Engineer: The target is a Pseudomonas immunity protein: MSNINDIVNSESPRDVVLFIVRNKSISYPMLDRLYNRNGWVNIGNNLELLKLVHNMRLEGLIDNSDGGIKKGPNWKEPAFMAENKYTLE

The starting nanobody, numbered sequentially like the target, is: DVQLVESGGGLVQAGGSLRLSCAASGFTSRDYIDTWGRQAPGKGREWVSGIEWGGGFTAYASSVKGRFTISRDNAKNTLYLQMNNLKPEDTALYYCARLDSDSGNKEYWGQGTQVTVSS

Here is the predicted structure of the unmutated complex.
């Protein structure tokens, strides 16, 4: 199984969030920590991550109404999953 | 008409605390990202903290993390910044801003409140 850090470093933050929430939820602090330990690659800083999560909720891609981040009604599979780029289980 | 008004700035000794407020009026949505930014004399603008109103998620610049706390009071439509252990380098004009999704993601700005931290 591919390491989540590899995906974070290779894919857009939007697609990373879509991937993570495909079958589970993540807390915002854990998402923050994931990006912090990877040097804020492709997102710049925590404020931009906060803006991303907010916009994804408005699009319906995620749902954060219960305090975590989970799949939203308009969730869609990120392109890298359809391409079988990583070993996913 | 929409408006953001900051208050609570002032002069404080290093190591002291201040609480800034940002009163919002005229907004009809509840889906905002509210931020505090600051600008010191002769420097560019620097983001400080942000809060997403739907889930209550917060973010902080590394220079203030652990010392500053952003919060909100939905009933008063007011954003706060609690600033503890203040340092001279925190001296700046502090302003709030609101990104309003219902207005096409327009960003609204307050006029700012001055914080001066003396040694």
């Amino acid at each position: 199984m591919s390491n989540i850090n590899d995906i974070v470093n290779s894919e857009s933050p939007r697609d990373v969030v879509l991937f993570i929430v495909r079958n589970k939820s993540i807390s915002y602090p854990m998402l923050d920590r994931l990006y912090n330990r990877n040097g804020w690659v492709n997102i710049g800083n925590n404020l931009e991550l906060l803006k991303l999560v907010h916009n994804m909720r408005l699009e319906g891609l995620i749902d954060n109404s219960d305090g975590g981040i989970k799949k939203g009604p308009n969730w869609k599979e990120p392109a890298f999953m359809a391409e079988n780029k990583y070993t996913l289980e | 008409d929409v408006q953001l008004v900051e208050s609570g700035g002032g002069l404080v000794q290093a190591g002291g605390s201040l609480r800034l407020s940002c009163a919002a009026s005229g907004f009809t949505s509840r889906d905002y990202i509210d931020t505090w930014g600051r600008q010191a004399p002769g420097k560019g603008r620097e983001w400080v903290s942000g809060i997403e109103w739907g889930g209550g998620f917060t973010a902080y610049a590394s220079s203030v993390k652990g010392r500053f706390t952003i919060s909100r009071d939905n009933a008063k439509n007011t954003l706060y910044l609690q600033m503890n252990n203040l340092k001279p380098e925190d001296t700046a004009l502090y302003y709030c801003a609101r990104l309003d999704s219902d207005s096409g993601n327009k960003e609204y700005w307050g006029q700012g409140t001055q914080v001066t931290v003396s040694s």

Analyst: None of these binders has been made or tested; all structures and binding effects are predictions.

Engineer: Round one puts valine in place of the binder's Ile51, a CDR2 residue that grazes target Leu50. Does that strengthen, weaken or preserve binding?

Analyst: Preserves it, by this estimate, so the starting design remains the current lead. Valine also grazes Leu50, suggesting a peripheral position, though binder Thr35 loses contact with target Leu47.

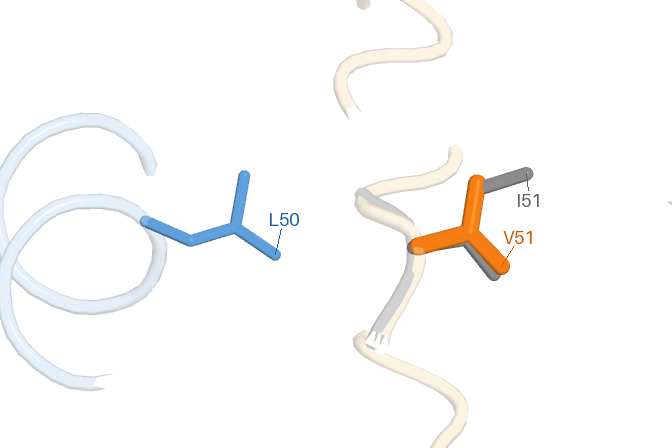
Valine (orange) in place of Ile51 (gray), with target Leu50 (blue). These views use one predicted model apiece and draw its polar contacts as dashes; the text goes by what most predictions agree on, which may be fewer bonds.

Engineer: Phe57 in CDR2 rests against target Tyr28, Val53, Asn64, Gly67 and Ile69. Does asparagine in its place favor or disfavor binding?

Analyst: It disfavors predicted binding. No reliable pose emerges, but a small amide probably cannot cover this patch of helix and loop as the ring does.

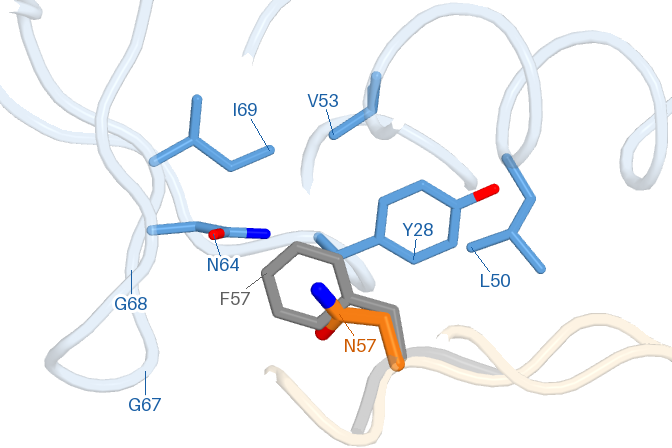
Asparagine in place of Phe57, with target Tyr28, Val53, Asn64 and Ile69.

Engineer: Ile33 in CDR1 lies against the target's helical Leu50, Lys51 and His54. Is tyrosine in its place a downgrade?

Analyst: Yes, a large predicted downgrade. Its placement is uncertain; the ring may be too bulky to sit against the helix.

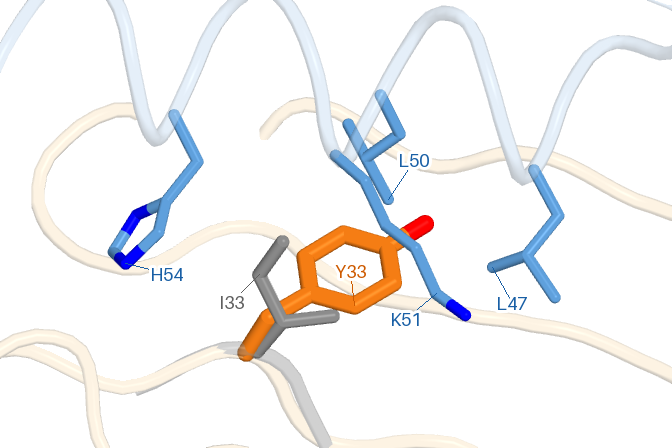
Tyrosine in place of Ile33, overlaid on the earlier pose, with target Leu50, Lys51 and His54.

Engineer: Ser101 in CDR3 hydrogen-bonds to target His54. Is the binder worse with lysine there?

Analyst: Yes, it is predicted to bind far worse, with no dependable pose. Lysine probably forfeits that bond and brings positive charge near target Lys51.

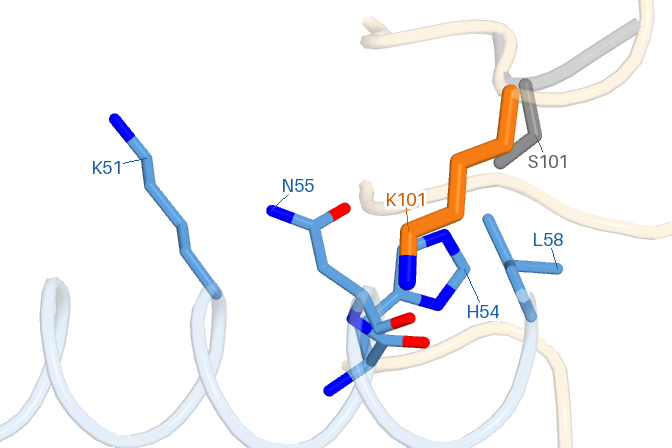
Lysine in place of Ser101, overlaid on the earlier pose, with target Lys51 and His54.

Engineer: Next come threonine in place of that same Ser101 and leucine in place of CDR2's Ala59, which touches target Asn46 and Leu50. Keep or drop?

Analyst: Drop it; predicted binding suffers badly, and the pose is unresolved. Either larger side chain might crowd the interface, but their effects can't be separated.

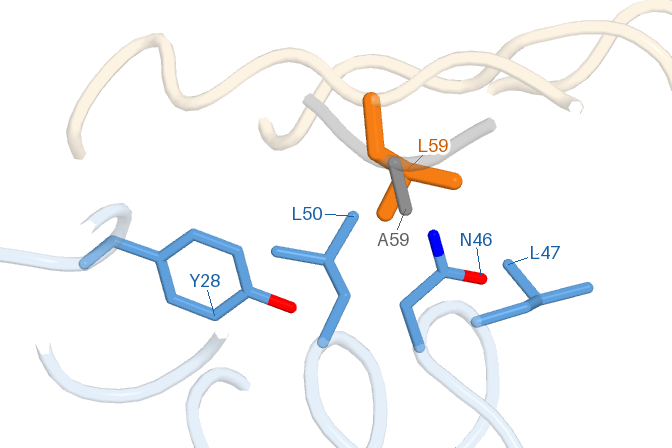
Leucine in place of Ala59, with target Asn46 and Leu50.

Engineer: Asp31 in CDR1 forms a salt bridge with target Arg57. Is asparagine in its place an improvement?

Analyst: Yes, a predicted improvement, and it becomes the current lead. Asparagine hydrogen-bonds to Arg57 and touches target Leu58, although binder Glu52 loses its hydrogen bond to target His54. A neutral amide may be easier to bury beside leucine than a charge.

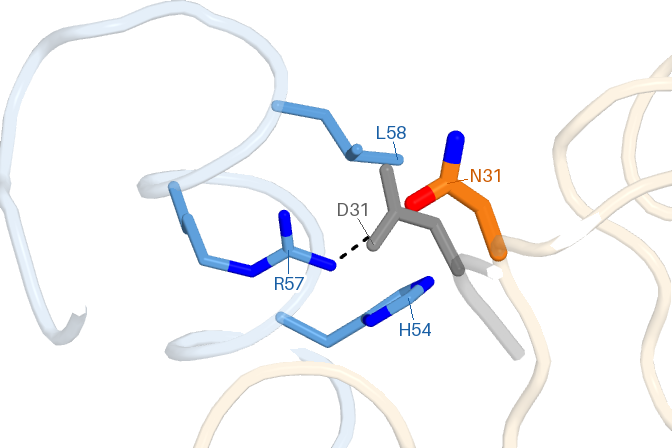
Asparagine in place of Asp31, with target Arg57 and Leu58.

Engineer: Glu52 in CDR2 touches target Leu50 and His54 and pairs with Arg57. What does arginine there do to binding, together with isoleucine in place of binder Ser101, His54's hydrogen-bond partner?

Analyst: Weakens it greatly, by this estimate. No trustworthy pose results. Repulsion from target Arg57 is plausible, but so is harm from losing the serine hydroxyl.

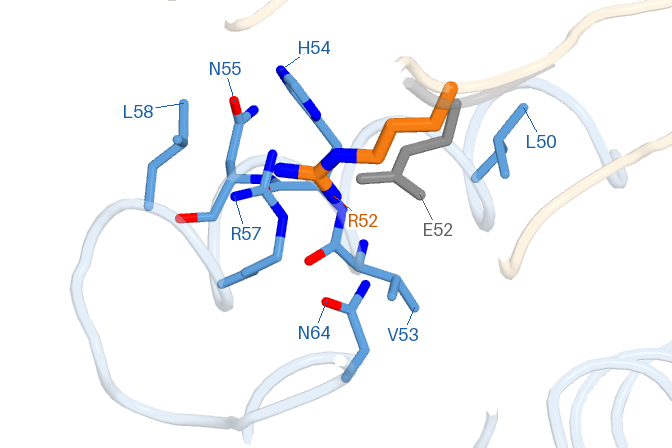
Arginine in place of Glu52, overlaid on the earlier pose, with target Leu50, His54 and Arg57.

Engineer: Comment on threonine in place of binder Phe57, whose ring spans the target patch from Tyr28 to Ile69.

Analyst: It disfavors binding in the model. Threonine touches target Tyr28 and Leu50 and hydrogen-bonds to Asn64. Nearby bonds shift: binder Asn31 loses its bond to target Arg57, while binder Trp53's backbone gains one. The new polar contacts apparently cannot replace the ring's packing.

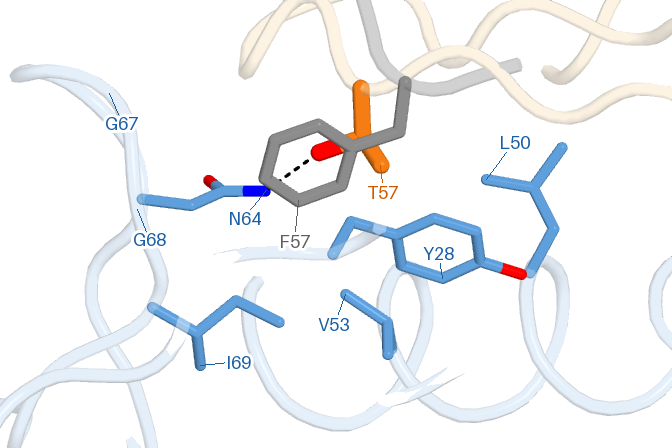
Threonine in place of Phe57, with target Tyr28, Leu50 and Asn64.

Engineer: Is valine in place of Phe57, on that same patch, a downgrade from the current lead?

Analyst: Yes, a predicted downgrade. Valine reaches only target Tyr28 and Leu50. Binder Glu107 gains a salt bridge to target Lys51, but binder Asn31, Glu52 and Ala59 lose contacts. Hydrophobicity without reach seems insufficient.

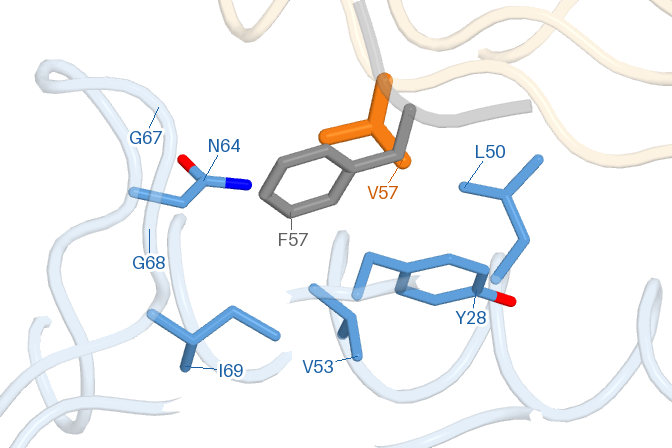
Valine in place of Phe57, with target Tyr28, Leu50 and Val53.

Engineer: Is binding worse with phenylalanine in place of binder Glu52, which meets target Leu50, His54 and Arg57?

Analyst: Yes, it is expected to be far worse. The pose is uncertain, but phenylalanine cannot form the salt bridge and may crowd the helix.

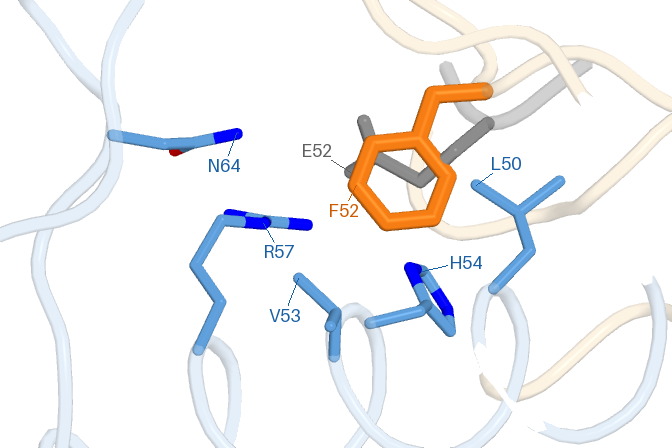
Phenylalanine in place of Glu52, with target Leu50, His54 and Arg57.

Engineer: Gly55 in CDR2 only brushes Asn64 in a target loop. Would you keep or drop alanine in its place?

Analyst: Keep it; predicted binding improves, making this the current lead. Alanine settles against Asn64, and the backbone of binder Tyr60 gains a hydrogen bond to target Asn46. The methyl probably fills a small gap and may steady CDR2.

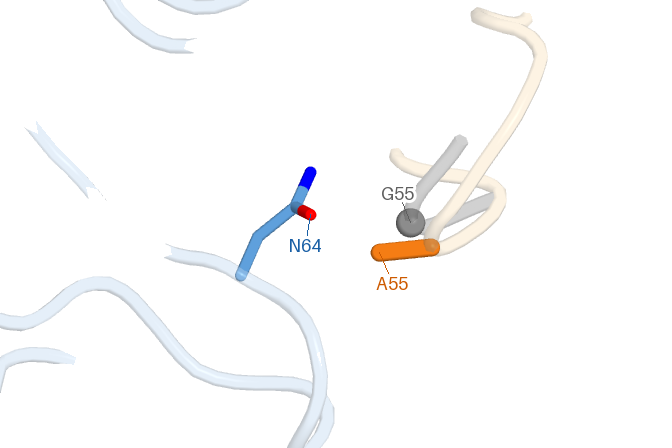
Alanine in place of Gly55, with target Asn64.

Engineer: Binder Asn31 bonds to target Arg57 and touches Leu58. Is serine there an improvement?

Analyst: No, a predicted regression. Serine keeps the Leu58 contact but loses the hydrogen bond, probably because it is too short. Binder Glu52 picks up a salt bridge to Arg57, apparently without compensating.

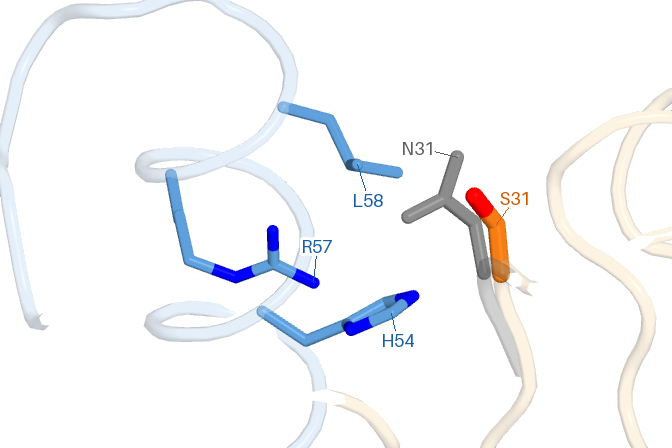
Serine in place of Asn31, with target Arg57 and Leu58.

Engineer: Gly54 in CDR2 has no consistent target contact. What is your estimate for serine in its place?

Analyst: It strengthens predicted binding and joins the current lead. Serine lies against target Arg57 and hydrogen-bonds to both it and Asn64, so the gain likely comes from engaging helix and loop from a previously idle position.

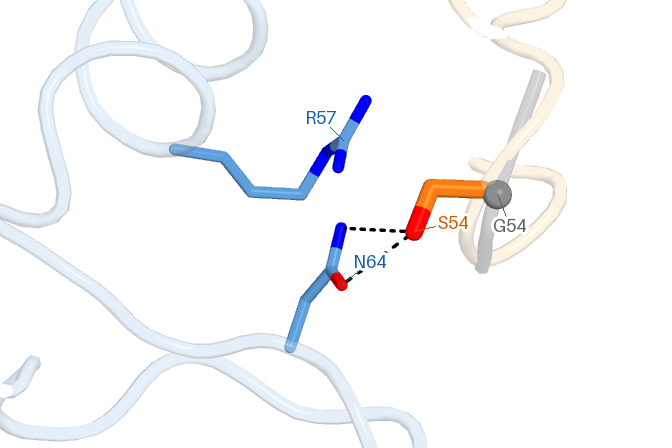
Serine in place of Gly54, with target Arg57 and Asn64.

Engineer: Now take valine in place of that Ser54, bonded to target Arg57 and Asn64, plus serine in place of binder Ala55, which rests on Asn64. Does the pair favor or disfavor binding?

Analyst: It favors computed binding, and both substitutions enter the current lead. Valine leans on Arg57 without the hydrogen bonds, while serine only skims Asn64. Binder Glu52 regains its bond to target His54, but binder Phe57 loses target Gly68, and binder Lys65 loses a salt bridge to target Asp32. These contacts don't readily explain the gain, and neither substitution can be credited alone.

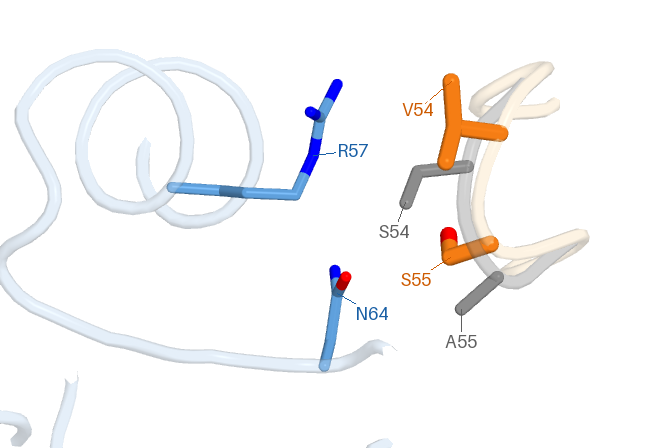
Valine and serine in place of Ser54 and Ala55, with target Arg57 and Asn64.

Engineer: Should methionine in place of binder Ile33, against target Leu50, Lys51 and His54, count as a downgrade?

Analyst: Yes, a large one in the predictions. Methionine touches the same residues, so the contacts don't explain it. Isoleucine's compact, branched shape may fit better than a flexible chain.

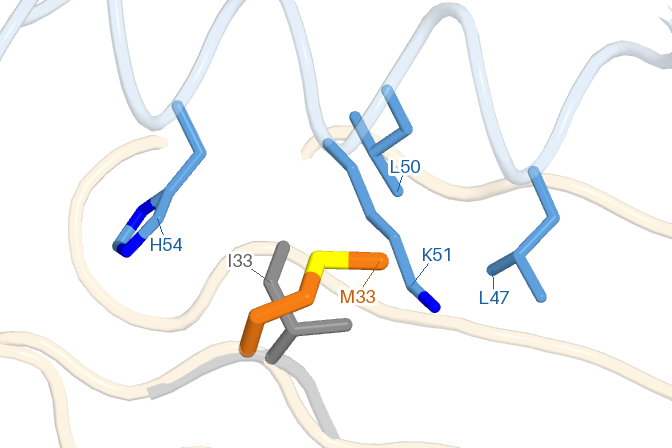
Methionine in place of Ile33, with target Leu50, Lys51 and His54.

Engineer: This round has proline in place of binder Asn31, which meets target Arg57 and Leu58, and leucine in place of binder Ile51, which grazes target Leu50. Is the binder worse?

Analyst: Yes, modelled binding is far worse. Proline keeps Leu58 but loses the Arg57 bond, and leucine still grazes Leu50. Binder Glu52 loses its salt bridge, and binder Phe57 loses target Val53 and Gly67. Either substitution could be distorting the binding loops.

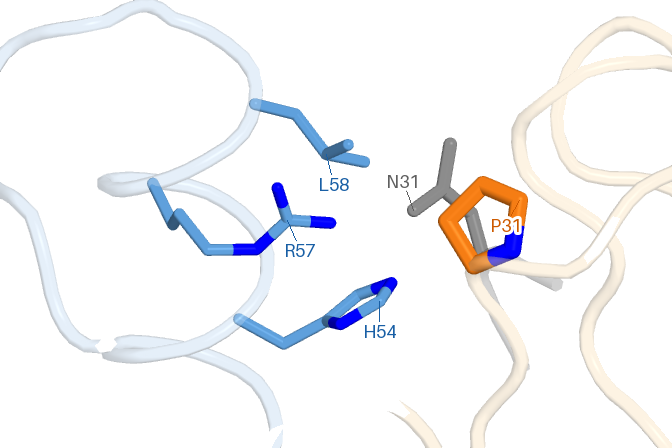
Proline in place of Asn31, with target Arg57 and Leu58.

Engineer: Binder Phe57 covers target Tyr28, Val53, Asn64, Gly67 and Ile69. Keep or drop tyrosine in its place?

Analyst: Either way; predicted binding hardly shifts, so the current lead retains phenylalanine. Tyrosine preserves most of the packing and hydrogen-bonds to Gly67's backbone. That bond may only repay the cost of taking the hydroxyl out of water.

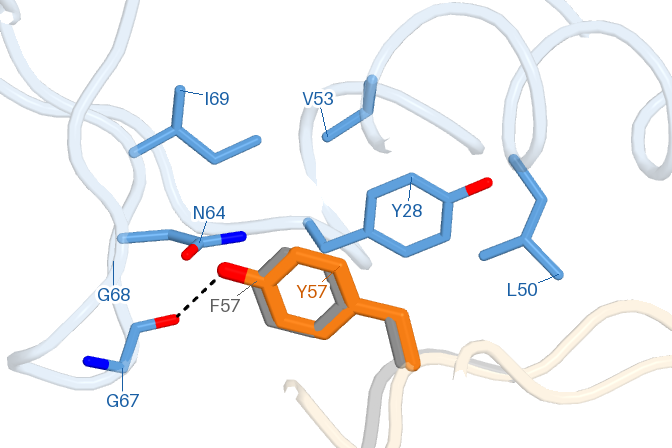
Tyrosine in place of Phe57, with target Tyr28, Val53, Gly67 and Ile69.

Engineer: Is it an improvement to combine tyrosine in place of Phe57, on that patch, with aspartate in place of binder Asn31, beside target Arg57 and Leu58?

Analyst: No, a large predicted regression. Aspartate forms a salt bridge with Arg57 and touches Leu58, while tyrosine contacts only target Tyr28, Val53 and Asn64. Since tyrosine alone is neutral, aspartate is the likely cause, consistent with round six.

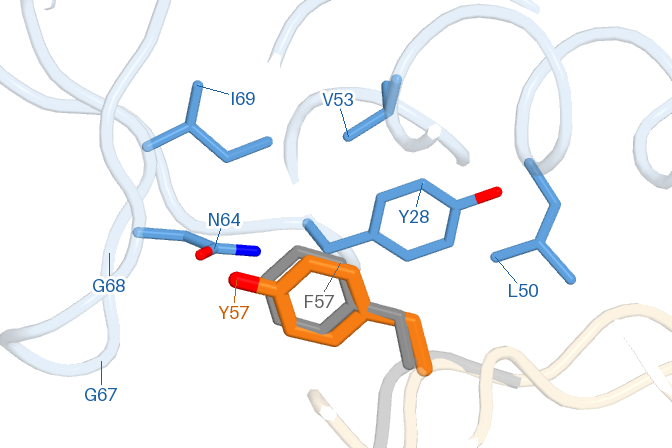
Tyrosine in place of Phe57, with target Tyr28, Val53 and Asn64.

Engineer: Which design ranks highest overall?

Analyst: The one from round fourteen, predicted to bind far better than the start. It carries asparagine in place of Asp31, valine in place of Gly54 and serine in place of Gly55: DVQLVESGGGLVQAGGSLRLSCAASGFTSRNYIDTWGRQAPGKGREWVSGIEWVSGFTAYASSVKGRFTISRDNAKNTLYLQMNNLKPEDTALYYCARLDSDSGNKEYWGQGTQVTVSS

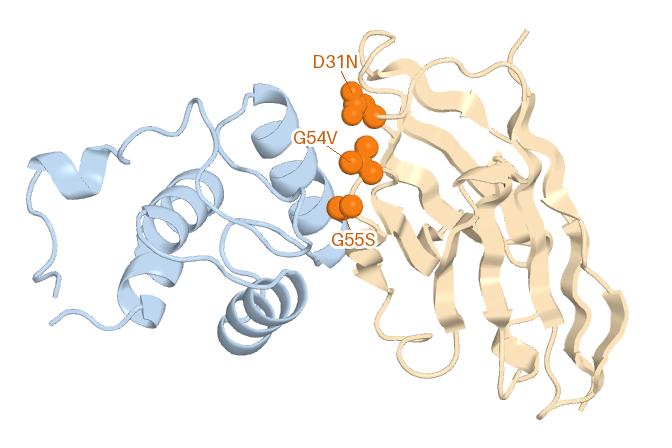
The final complex, with the target pale blue, the binder pale orange and side chains that differ from the start as orange spheres.

Engineer: What does this target want from a binder?

Analyst: The predictions favor a close fit along the target helix from Leu50 to Leu58. On the binder, that means branched Ile33, acidic Glu52 and neutral Asn31 facing target Arg57, and Ser101's small hydroxyl facing target His54. Binder position 57 does best with an aromatic ring spanning the neighboring patch. At 54 and 55, small side chains beat glycine, with valine and serine the best pair tried. Binder Thr35, Trp47, Ala59 and the Tyr60 backbone complete the modelled interface around target Asn46 and Leu47.

The predictions argue against shrinking binder residue 57, tyrosine or methionine at 33, aspartate or serine at 31, phenylalanine at 52 and lysine at 101. They also suggest that an added hydrogen bond or salt bridge is no substitute for a side chain that fits.